Interviewer: The target is a DUF2294 family protein from Thermoleophilia, possibly a single domain of it: MQGADVPLEGPDLTEAISAAMIALYARVYDHDRTSAITYINEDVVVCILKDILTSEETRLVAEGLHGAVIDKRVAFQTETEDEFTAAIERLTQRRVVAFMSANQTSPGIASELFFLEPRDPAEPAVSALVDV

The starting nanobody, numbered sequentially along its chain, is: QVQLQESGGGLVQPGGSLRLSCAASGSISSFDSMGWYRQTPGNQRELVATITNTGYPLYADSLKGRFTISRENAENTVYLQMNSLKPEDTAIYYCKYARRLPTGRRESYWGQGTQVTVSS

A model of the two together, with the target as the first chain:
Amino acid sequence: MQGADVPLEGPDLTEAISAAMIALYARVYDHDRTSAITYINEDVVVCILKDILTSEETRLVAEGLHGAVIDKRVAFQTETEDEFTAAIERLTQRRVVAFMSANQTSPGIASELFFLEPRDPAEPAVSALVDV
Amino acid sequence: QVQLQESGGGLVQPGGSLRLSCAASGSISSFDSMGWYRQTPGNQRELVATITNTGYPLYADSLKGRFTISRENAENTVYLQMNSLKPEDTAIYYCKYARRLPTGRRESYWGQGTQVTVSS
């Protein structure tokens, strides 16, 4: 059986990234209702996550403590940065050279932005040819 | 390379206290964060507490304010004060040290672990 290590492309790749980000969010934030959609353009990966707040965080926002919720989200994203970037590197088979996170509490939306090392345009994707 | 030396684990009765320490040495420039994770058999390591190079502490919600992380100024040692210990706190506690490479990449190093057992 060949193809186990073949890199994903197109919609299969963006779906795999969304699924990985959802799984990371569920484990890190103990919240299983988050959804995600992923966009890739050249060297940029953007994952938008919605419905990110836990019940406790939703309560804190309702009490006017949204700044504390954002501070804690940023701290968790920084603490788990290597897991986020490793997942992207594994799925894209490209290096991540920059990682940025942003959070909004009303509505509860986050973005995970990854900048990838540019590919040499003269180098074809050898693994994709093997899949054919 | 970064070497981590953990100490302070052991056996304690429920309701008791322990203080873990972890000292980092080696290639310790570019410190980003340092702290503690714990692991029970058959489960993934889970966050307990970390503290950043600016002094911001981050705790897992499940601790309910029973644990306090601190860092001594001028050195590379963090402490975890664990109070009101419960049998569910029984685990191997691992020190984690994170640094930022000149490339901007964040790398993590792990200690060998110290056993904490809370037993009636």
């Amino acid at each position: 059986m060949q193809g186990a290590d073949v890199p994903l492309e197109g919609p299969d790749l963006t779906e795999a990234i969304s699924a990985a980000m959802i799984a990371l969010y569920a484990r890190v934030y103990d919240h299983d209702r988050t959804s995600a959609i992923t966009y890739i353009n050249e060297d940029v990966v953007v994952c938008i996550l919605k419905d990110i707040l836990t019940s406790e965080e939703t309560r804190l926002v309702a009490e006017g403590l949204h700044g504390a919720v954002i501070d804690k989200r940023v701290a968790f994203q920084t603490e788990t940065e290597d897991e986020f970037t490793a997942a992207i590197e594994r799925l894209t088979q490209r290096r991540v050279v920059a990682f940025m996170s942003a959070n909004q509490t009303s509505p509860g939306i986050a973005s995970e932005l990854f900048f990838l090392e540019p590919r040499d345009p003269a180098e074809p994707a050898v693994s994709a040819l093997v899949d054919v | 390379q970064v070497q981590l030396q953990e100490s302070g684990g052991g056996l304690v009765q429920p309701g008791g206290s322990l203080r873990l320490s972890c000292a980092a040495s080696g290639s310790i420039s570019s410190f980003d964060s340092m702290g503690w994770y714990r692991q029970t058999p058959g489960n993934q390591r889970e966050l307990v507490a970390t503290i950043t190079n600016t002094g911001y502490p981050l705790y897992a919600d499940s601790l309910k304010g029973r644990f306090t992380i601190s860092r001594e100024n001028a050195e590379n040692t963090v402490y975890l004060q664990m109070n009101s210990l419960k049998p569910e706190d029984t685990a191997i506690y691992y020190c984690k040290y994170a640094r930022r490479l000149p490339t901007g990449r964040r790398e993590s190093y792990w200690g060998q672990g110290t056993q904490v057992t809370v037993s009636s």

Designer: Every structure and outcome here is a computational prediction, untested by experiment.

Interviewer: What does L58F do in the nanobody's CDR2?

Designer: Predicted affinity is much lower. The parent's L58 lies against target K72, A75, F76 and E79, and with phenylalanine the complex cannot be placed reliably. The larger ring may not fit the interface as this parent arranges it.

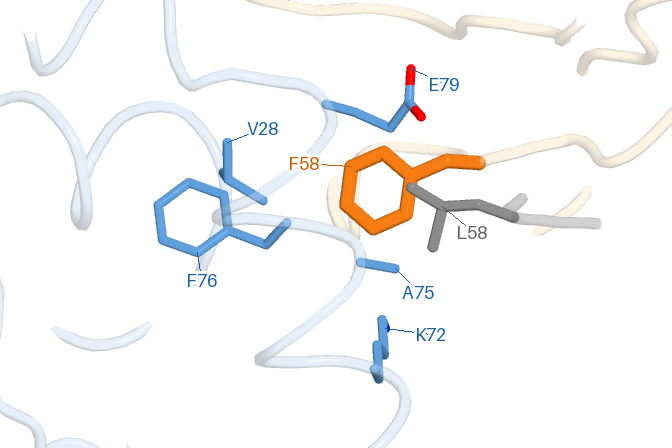
L58F beside target V28, K72, A75, F76 and E79, with the old side chain gray, the new one orange and target residues blue. Throughout, dashed lines are the polar contacts of just the one model drawn; a bond that most other predictions lack is treated as absent in the text.

Interviewer: And L58F+R100N, which adds a CDR3 mutation?

Designer: Predicted binding is greatly reduced, and the pose is again uncertain. Asparagine cannot form R100's salt bridge with target E81, but L58F alone already does poorly, so the cost of R100N is unclear.

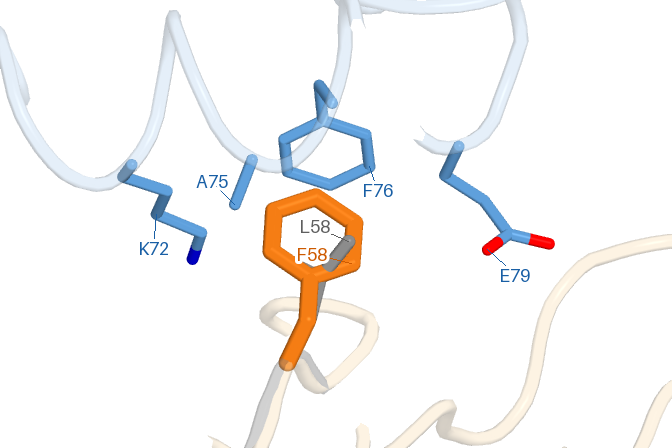
L58F overlaid on the parent's pose, with target K72, A75, F76 and E79.

Interviewer: What about A98K in CDR3?

Designer: It scores far below the parent. A98 has no consistent contact with the target, and the variant has no dependable pose. Lysine might seem suited to the acidic surface nearby, and the contacts don't explain the loss.

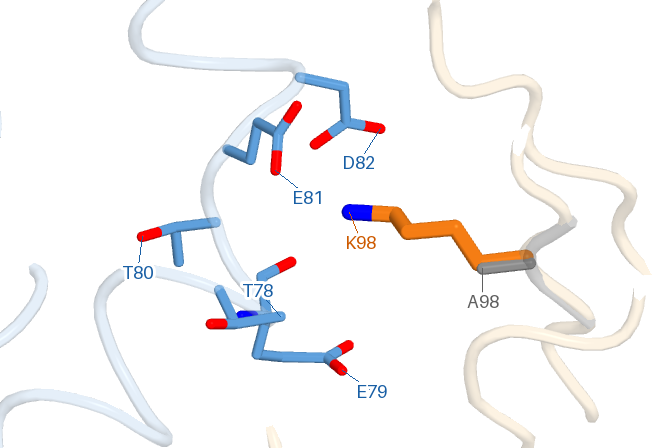
A98K overlaid on the parent's pose, with target T78, E79, T80, E81 and D82.

Interviewer: How does L58M+R106H fare?

Designer: It is expected to reduce affinity sharply, and no clear binding mode emerges. In CDR3, R106 hydrogen-bonds to the backbone of target T78 and E79, rests against E79 and E81, and pairs with E79's charge. Shorter, mostly neutral histidine probably cannot do all that, though methionine at 58 may share the blame.

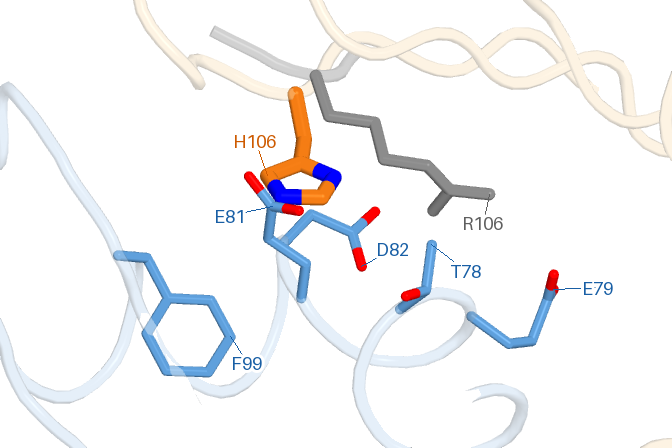
R106H overlaid on the parent's pose, with target T78, E79, E81, D82 and F99.

Interviewer: What happens with R100Y?

Designer: Predicted binding is reduced, and the placement becomes uncertain. Tyrosine can donate a hydrogen bond but has no positive charge, so losing the salt bridge to target E81 is a likely cause.

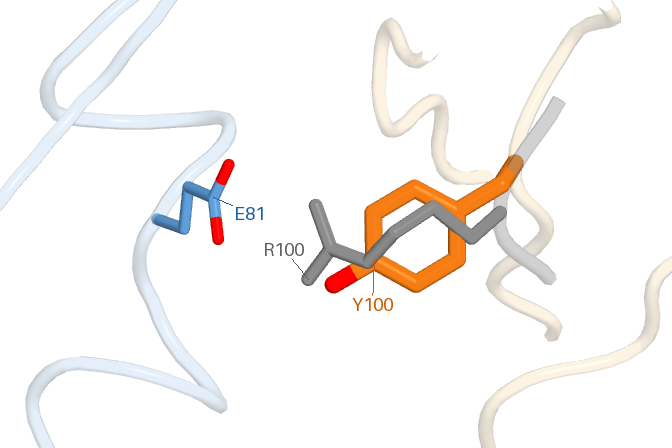
R100Y near target E81.

Interviewer: And R105L, also in CDR3?

Designer: Predicted affinity is far lower, with no settled pose. R105 forms a salt bridge with target E89 while sitting close to the like charge of target R95. Leucine removes both attraction and repulsion, and the attraction may matter more in this parent.

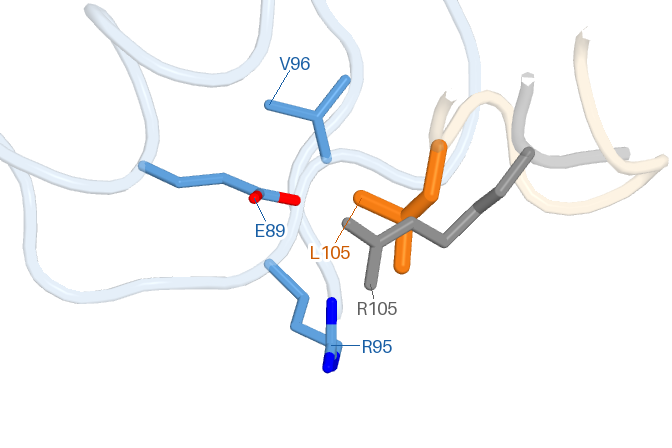
R105L overlaid on the parent's pose, with target E89, R95 and V96.

Interviewer: What about N53S+R100L?

Designer: The variant scores well below the parent and cannot be positioned with confidence. N53 in CDR2 has no regular partner on the target, while leucine at 100 gives up the charge pairing with target E81. I suspect the latter, but the two aren't separated.

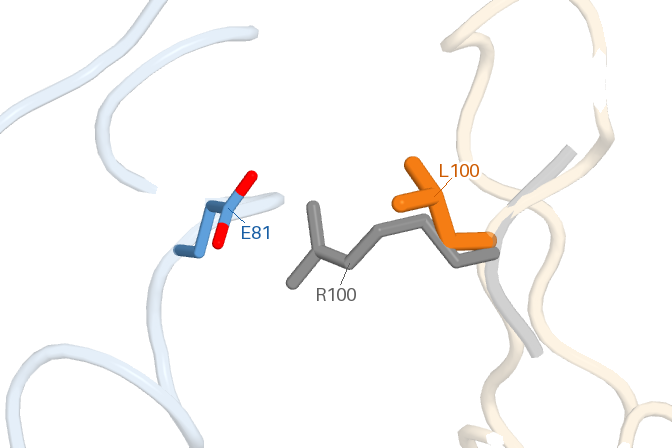
R100L overlaid on the parent's pose, with target E81.

Interviewer: What does T52I do in CDR2?

Designer: Predicted binding is improved, and this becomes the parent. T52 makes no lasting contact, whereas isoleucine reaches target A75 and T78. Their methyl groups on the helix plausibly suit a larger, nonpolar neighbor. The nanobody's R106 also gains a salt bridge with target D82, while its L58 loses touch with target E79 and its K96 loses a hydrogen bond to that residue's backbone.

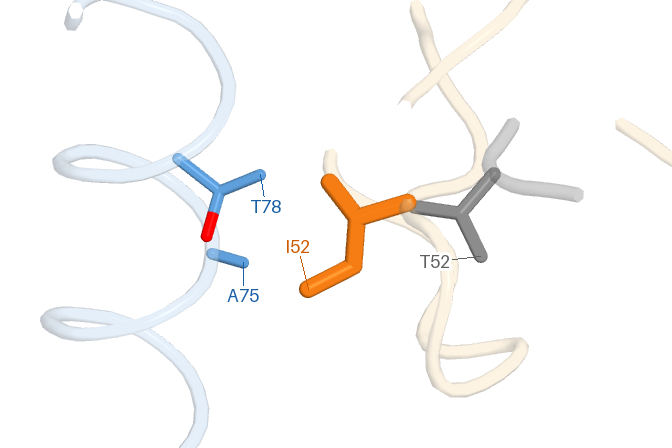
T52I beside target A75 and T78.

Interviewer: With I52 in place, what does L58F do?

Designer: Predicted affinity is higher, so F58 is carried forward too. Leucine touches target K72, A75 and F76. Phenylalanine leaves K72, keeps the other two and reaches V28 and Y29, a largely hydrophobic patch suited to an aromatic ring. Framework L47 and A60 now meet target V28, and L47 also meets E79, though the nanobody's Y56 leaves target A75. Only T52I distinguishes this from the earlier L58F variant, so I52 may settle the interface in a way that accommodates the ring.

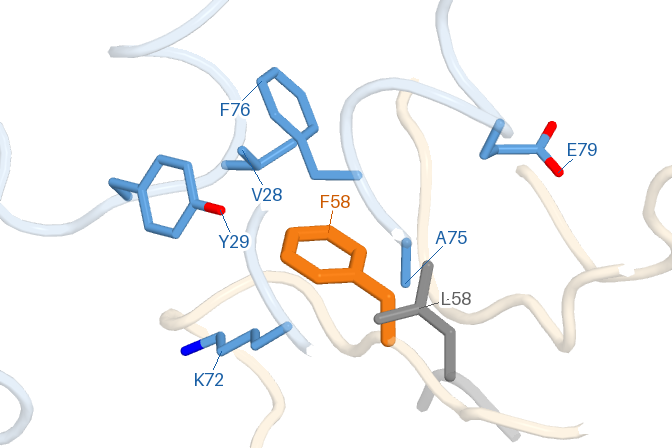
L58F among target V28, Y29, K72, A75, F76 and E79.

Interviewer: How about G35A in CDR1?

Designer: It scores far below the parent. Glycine has no stable contact, and the added methyl only grazes target E79. Elsewhere, the nanobody's Q44 meets target R27 and its L47 and T50 meet F76, but its L47 loses V28 and its Y56 loses D71 and K72. That rearrangement may be the cost, rather than the methyl's own contact.

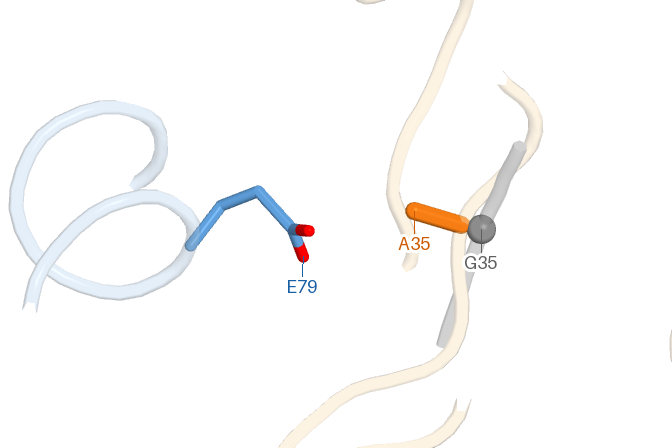
G35A near target E79.

Interviewer: And S108E in CDR3?

Designer: Predicted binding is strongly reduced. Serine hydrogen-bonds to target D82, whereas glutamate presses a negative charge against it. The nanobody's K96 also loses its salt bridge to D82. Repulsion is the likely explanation, and Y56 regaining target A75 does not make up for it.

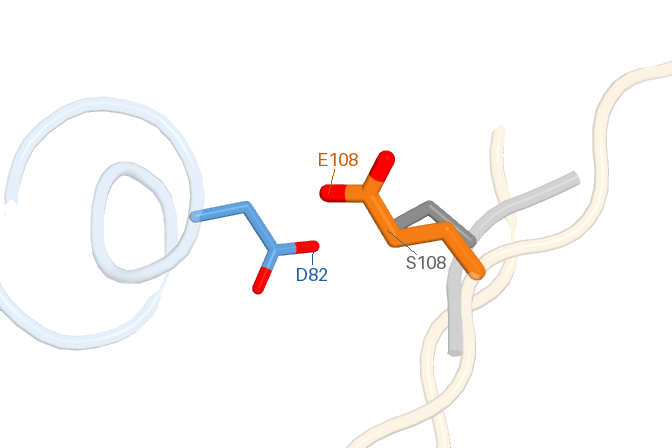
S108E beside target D82.

Interviewer: What does F58D do?

Designer: It is expected to reduce affinity greatly. Aspartate forms a salt bridge with target K72 but gives up the ring's contacts with V28, Y29, A75 and F76. The pose shifts, and framework A60 loses target V28. The charge pair appears a poor trade for covering that hydrophobic patch.

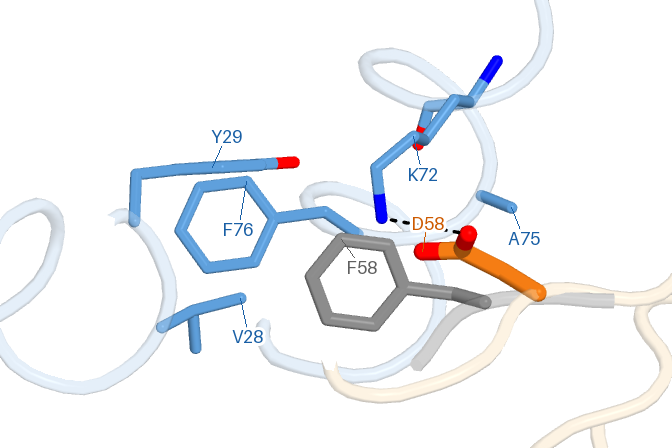
F58D with target V28, Y29, K72, A75 and F76.

Interviewer: What about R106Q?

Designer: Predicted affinity is much lower, and the docking is unreliable. In this parent, R106 hydrogen-bonds to the backbone of target T78 and E79, lies along E81 and forms a salt bridge with D82. Glutamine can still donate hydrogen bonds, which suggests that arginine's charge or reach matters.

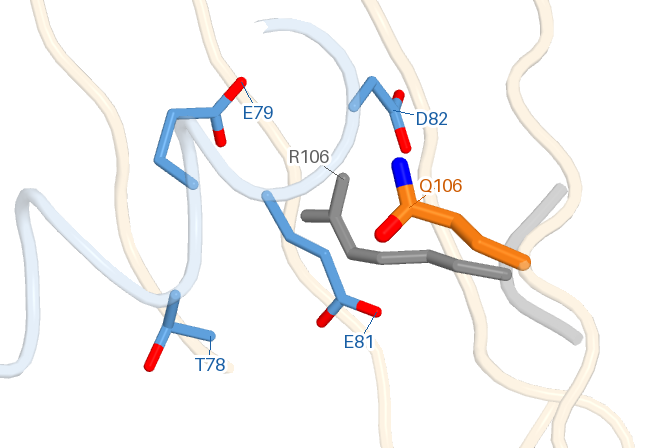
R106Q overlaid on the parent's pose, with target T78, E79, E81 and D82.

Interviewer: And Y59V+R106N?

Designer: This scores far below the parent, again without a trustworthy pose. Y59 in CDR2 has no persistent target contact, and asparagine at 106 is neutral and even shorter than glutamine. Losing the arginine could be enough, though valine may contribute.

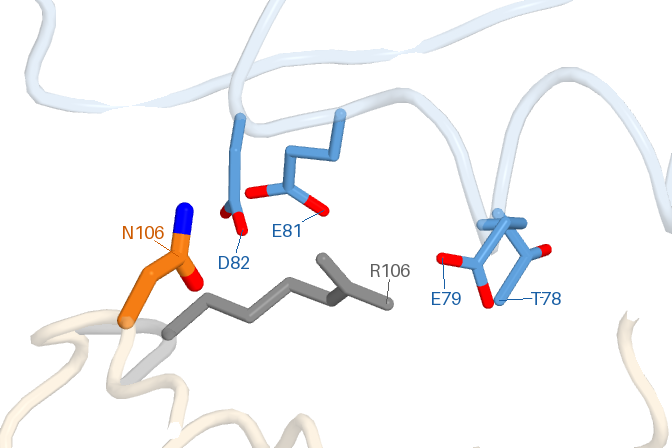
R106N overlaid on the parent's pose, with target T78, E79, E81 and D82.

Interviewer: How does F58W+S108N do?

Designer: Predicted binding is greatly reduced. Asparagine keeps the hydrogen bond to target D82. Tryptophan retains target V28, A75 and F76 and adds K72 and E79, but loses Y29. The nanobody's Y56 regains target A75, while its L47 and A60 lose V28 and L47 also loses E79. The bulkier ring may displace those framework residues, but neither mutation is tested alone.

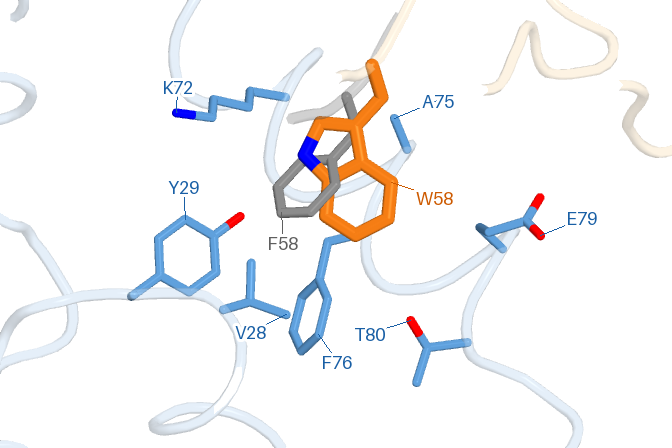
F58W among target V28, Y29, K72, A75, F76, E79 and T80.

Interviewer: What happens with R100F?

Designer: Predicted affinity is far lower, and the binding mode is unresolved. Phenylalanine cannot replace the salt bridge to target E81. As with tyrosine, a ring seems no substitute for positive charge here.

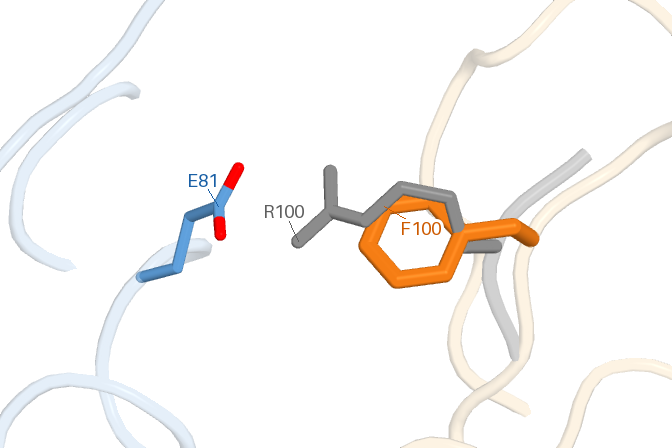
R100F overlaid on the parent's pose, with target E81.

Interviewer: What about G35A+Y56F, in CDR1 and CDR2?

Designer: The pair is expected to enhance affinity, and it becomes the parent. A35 now sits against target E79. Y56 hydrogen-bonds to the backbone of target A68 and touches D71 and K72, while F56 keeps only D71. Since G35A alone scores far below the same parent, Y56F makes the difference when alanine is present. Dropping the hydroxyl's tether may let A35 settle, but Y56F is not tested alone, so its separate effect is unknown.

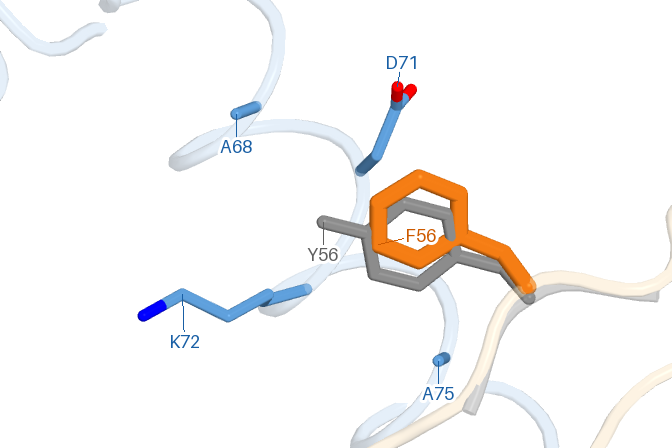
Y56F with target A68, D71, K72 and A75.

Interviewer: And T50Y in CDR2?

Designer: It scores far below the parent, with no convincing pose. T50 nestles against target E79 and hydrogen-bonds to it. Tyrosine also has a hydroxyl, but on a much longer side chain that probably overcrowds the site.

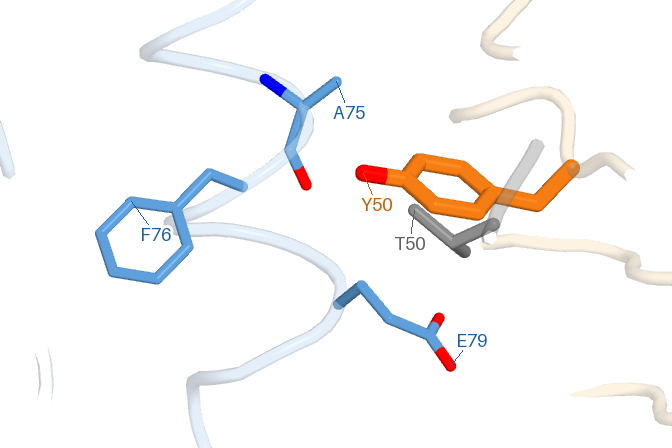
T50Y overlaid on the parent's pose, with target A75, F76 and E79.

Interviewer: Which design is best overall?

Designer: The one carrying G35A+T52I+Y56F+L58F. Its predicted affinity is much higher than the starting nanobody's, and its interface is modelled with confidence. Its sequence is: QVQLQESGGGLVQPGGSLRLSCAASGSISSFDSMAWYRQTPGNQRELVATIINTGFPFYADSLKGRFTISRENAENTVYLQMNSLKPEDTAIYYCKYARRLPTGRRESYWGQGTQVTVSS

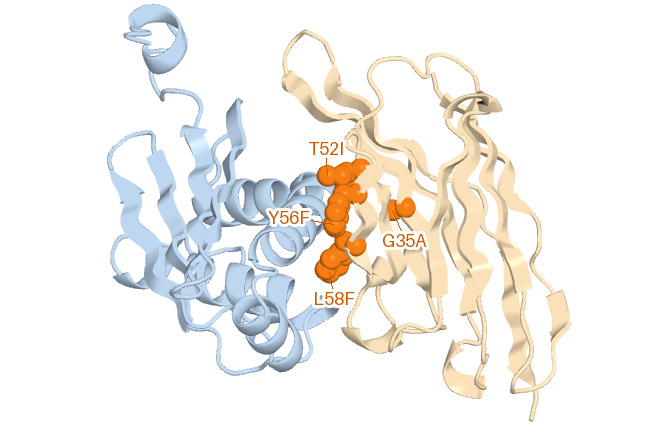
The final complex, with the target pale blue, the nanobody pale orange and side chains that differ from the start as orange spheres.

Interviewer: What does this target want from a binder?

Designer: The predictions favor positive charges and hydrogen-bond donors facing its acidic helical surface. Target E79 is central, hydrogen-bonded by the nanobody's S33, Y37 and T50, paired with its K96 and touched by its A35. The nanobody's R100 pairs with target E81, and its K96 and R106 with D82, which also takes a hydrogen bond from its small, neutral S108. The nanobody's R105 seems worth keeping on the evidence of the starting design, although its salt bridge is absent from the final model.

Beside that, they favor closely fitted hydrophobic side chains: isoleucine at 52 against target A75 and T78 and, with it in place, phenylalanine at 58 over target V28, Y29, A75 and F76. Framework L47 and A60 help cover V28. Alanine at 35 is favored when paired with phenylalanine at 56.

They argue against removing the CDR3 arginines, putting an acid at 58 or 108, adding bulk at 50, or placing lysine at 98. Tryptophan at 58 is doubtful too. At 35 and 58, the same mutation can lower or raise predicted affinity, so each needs judging alongside the nanobody's other mutations.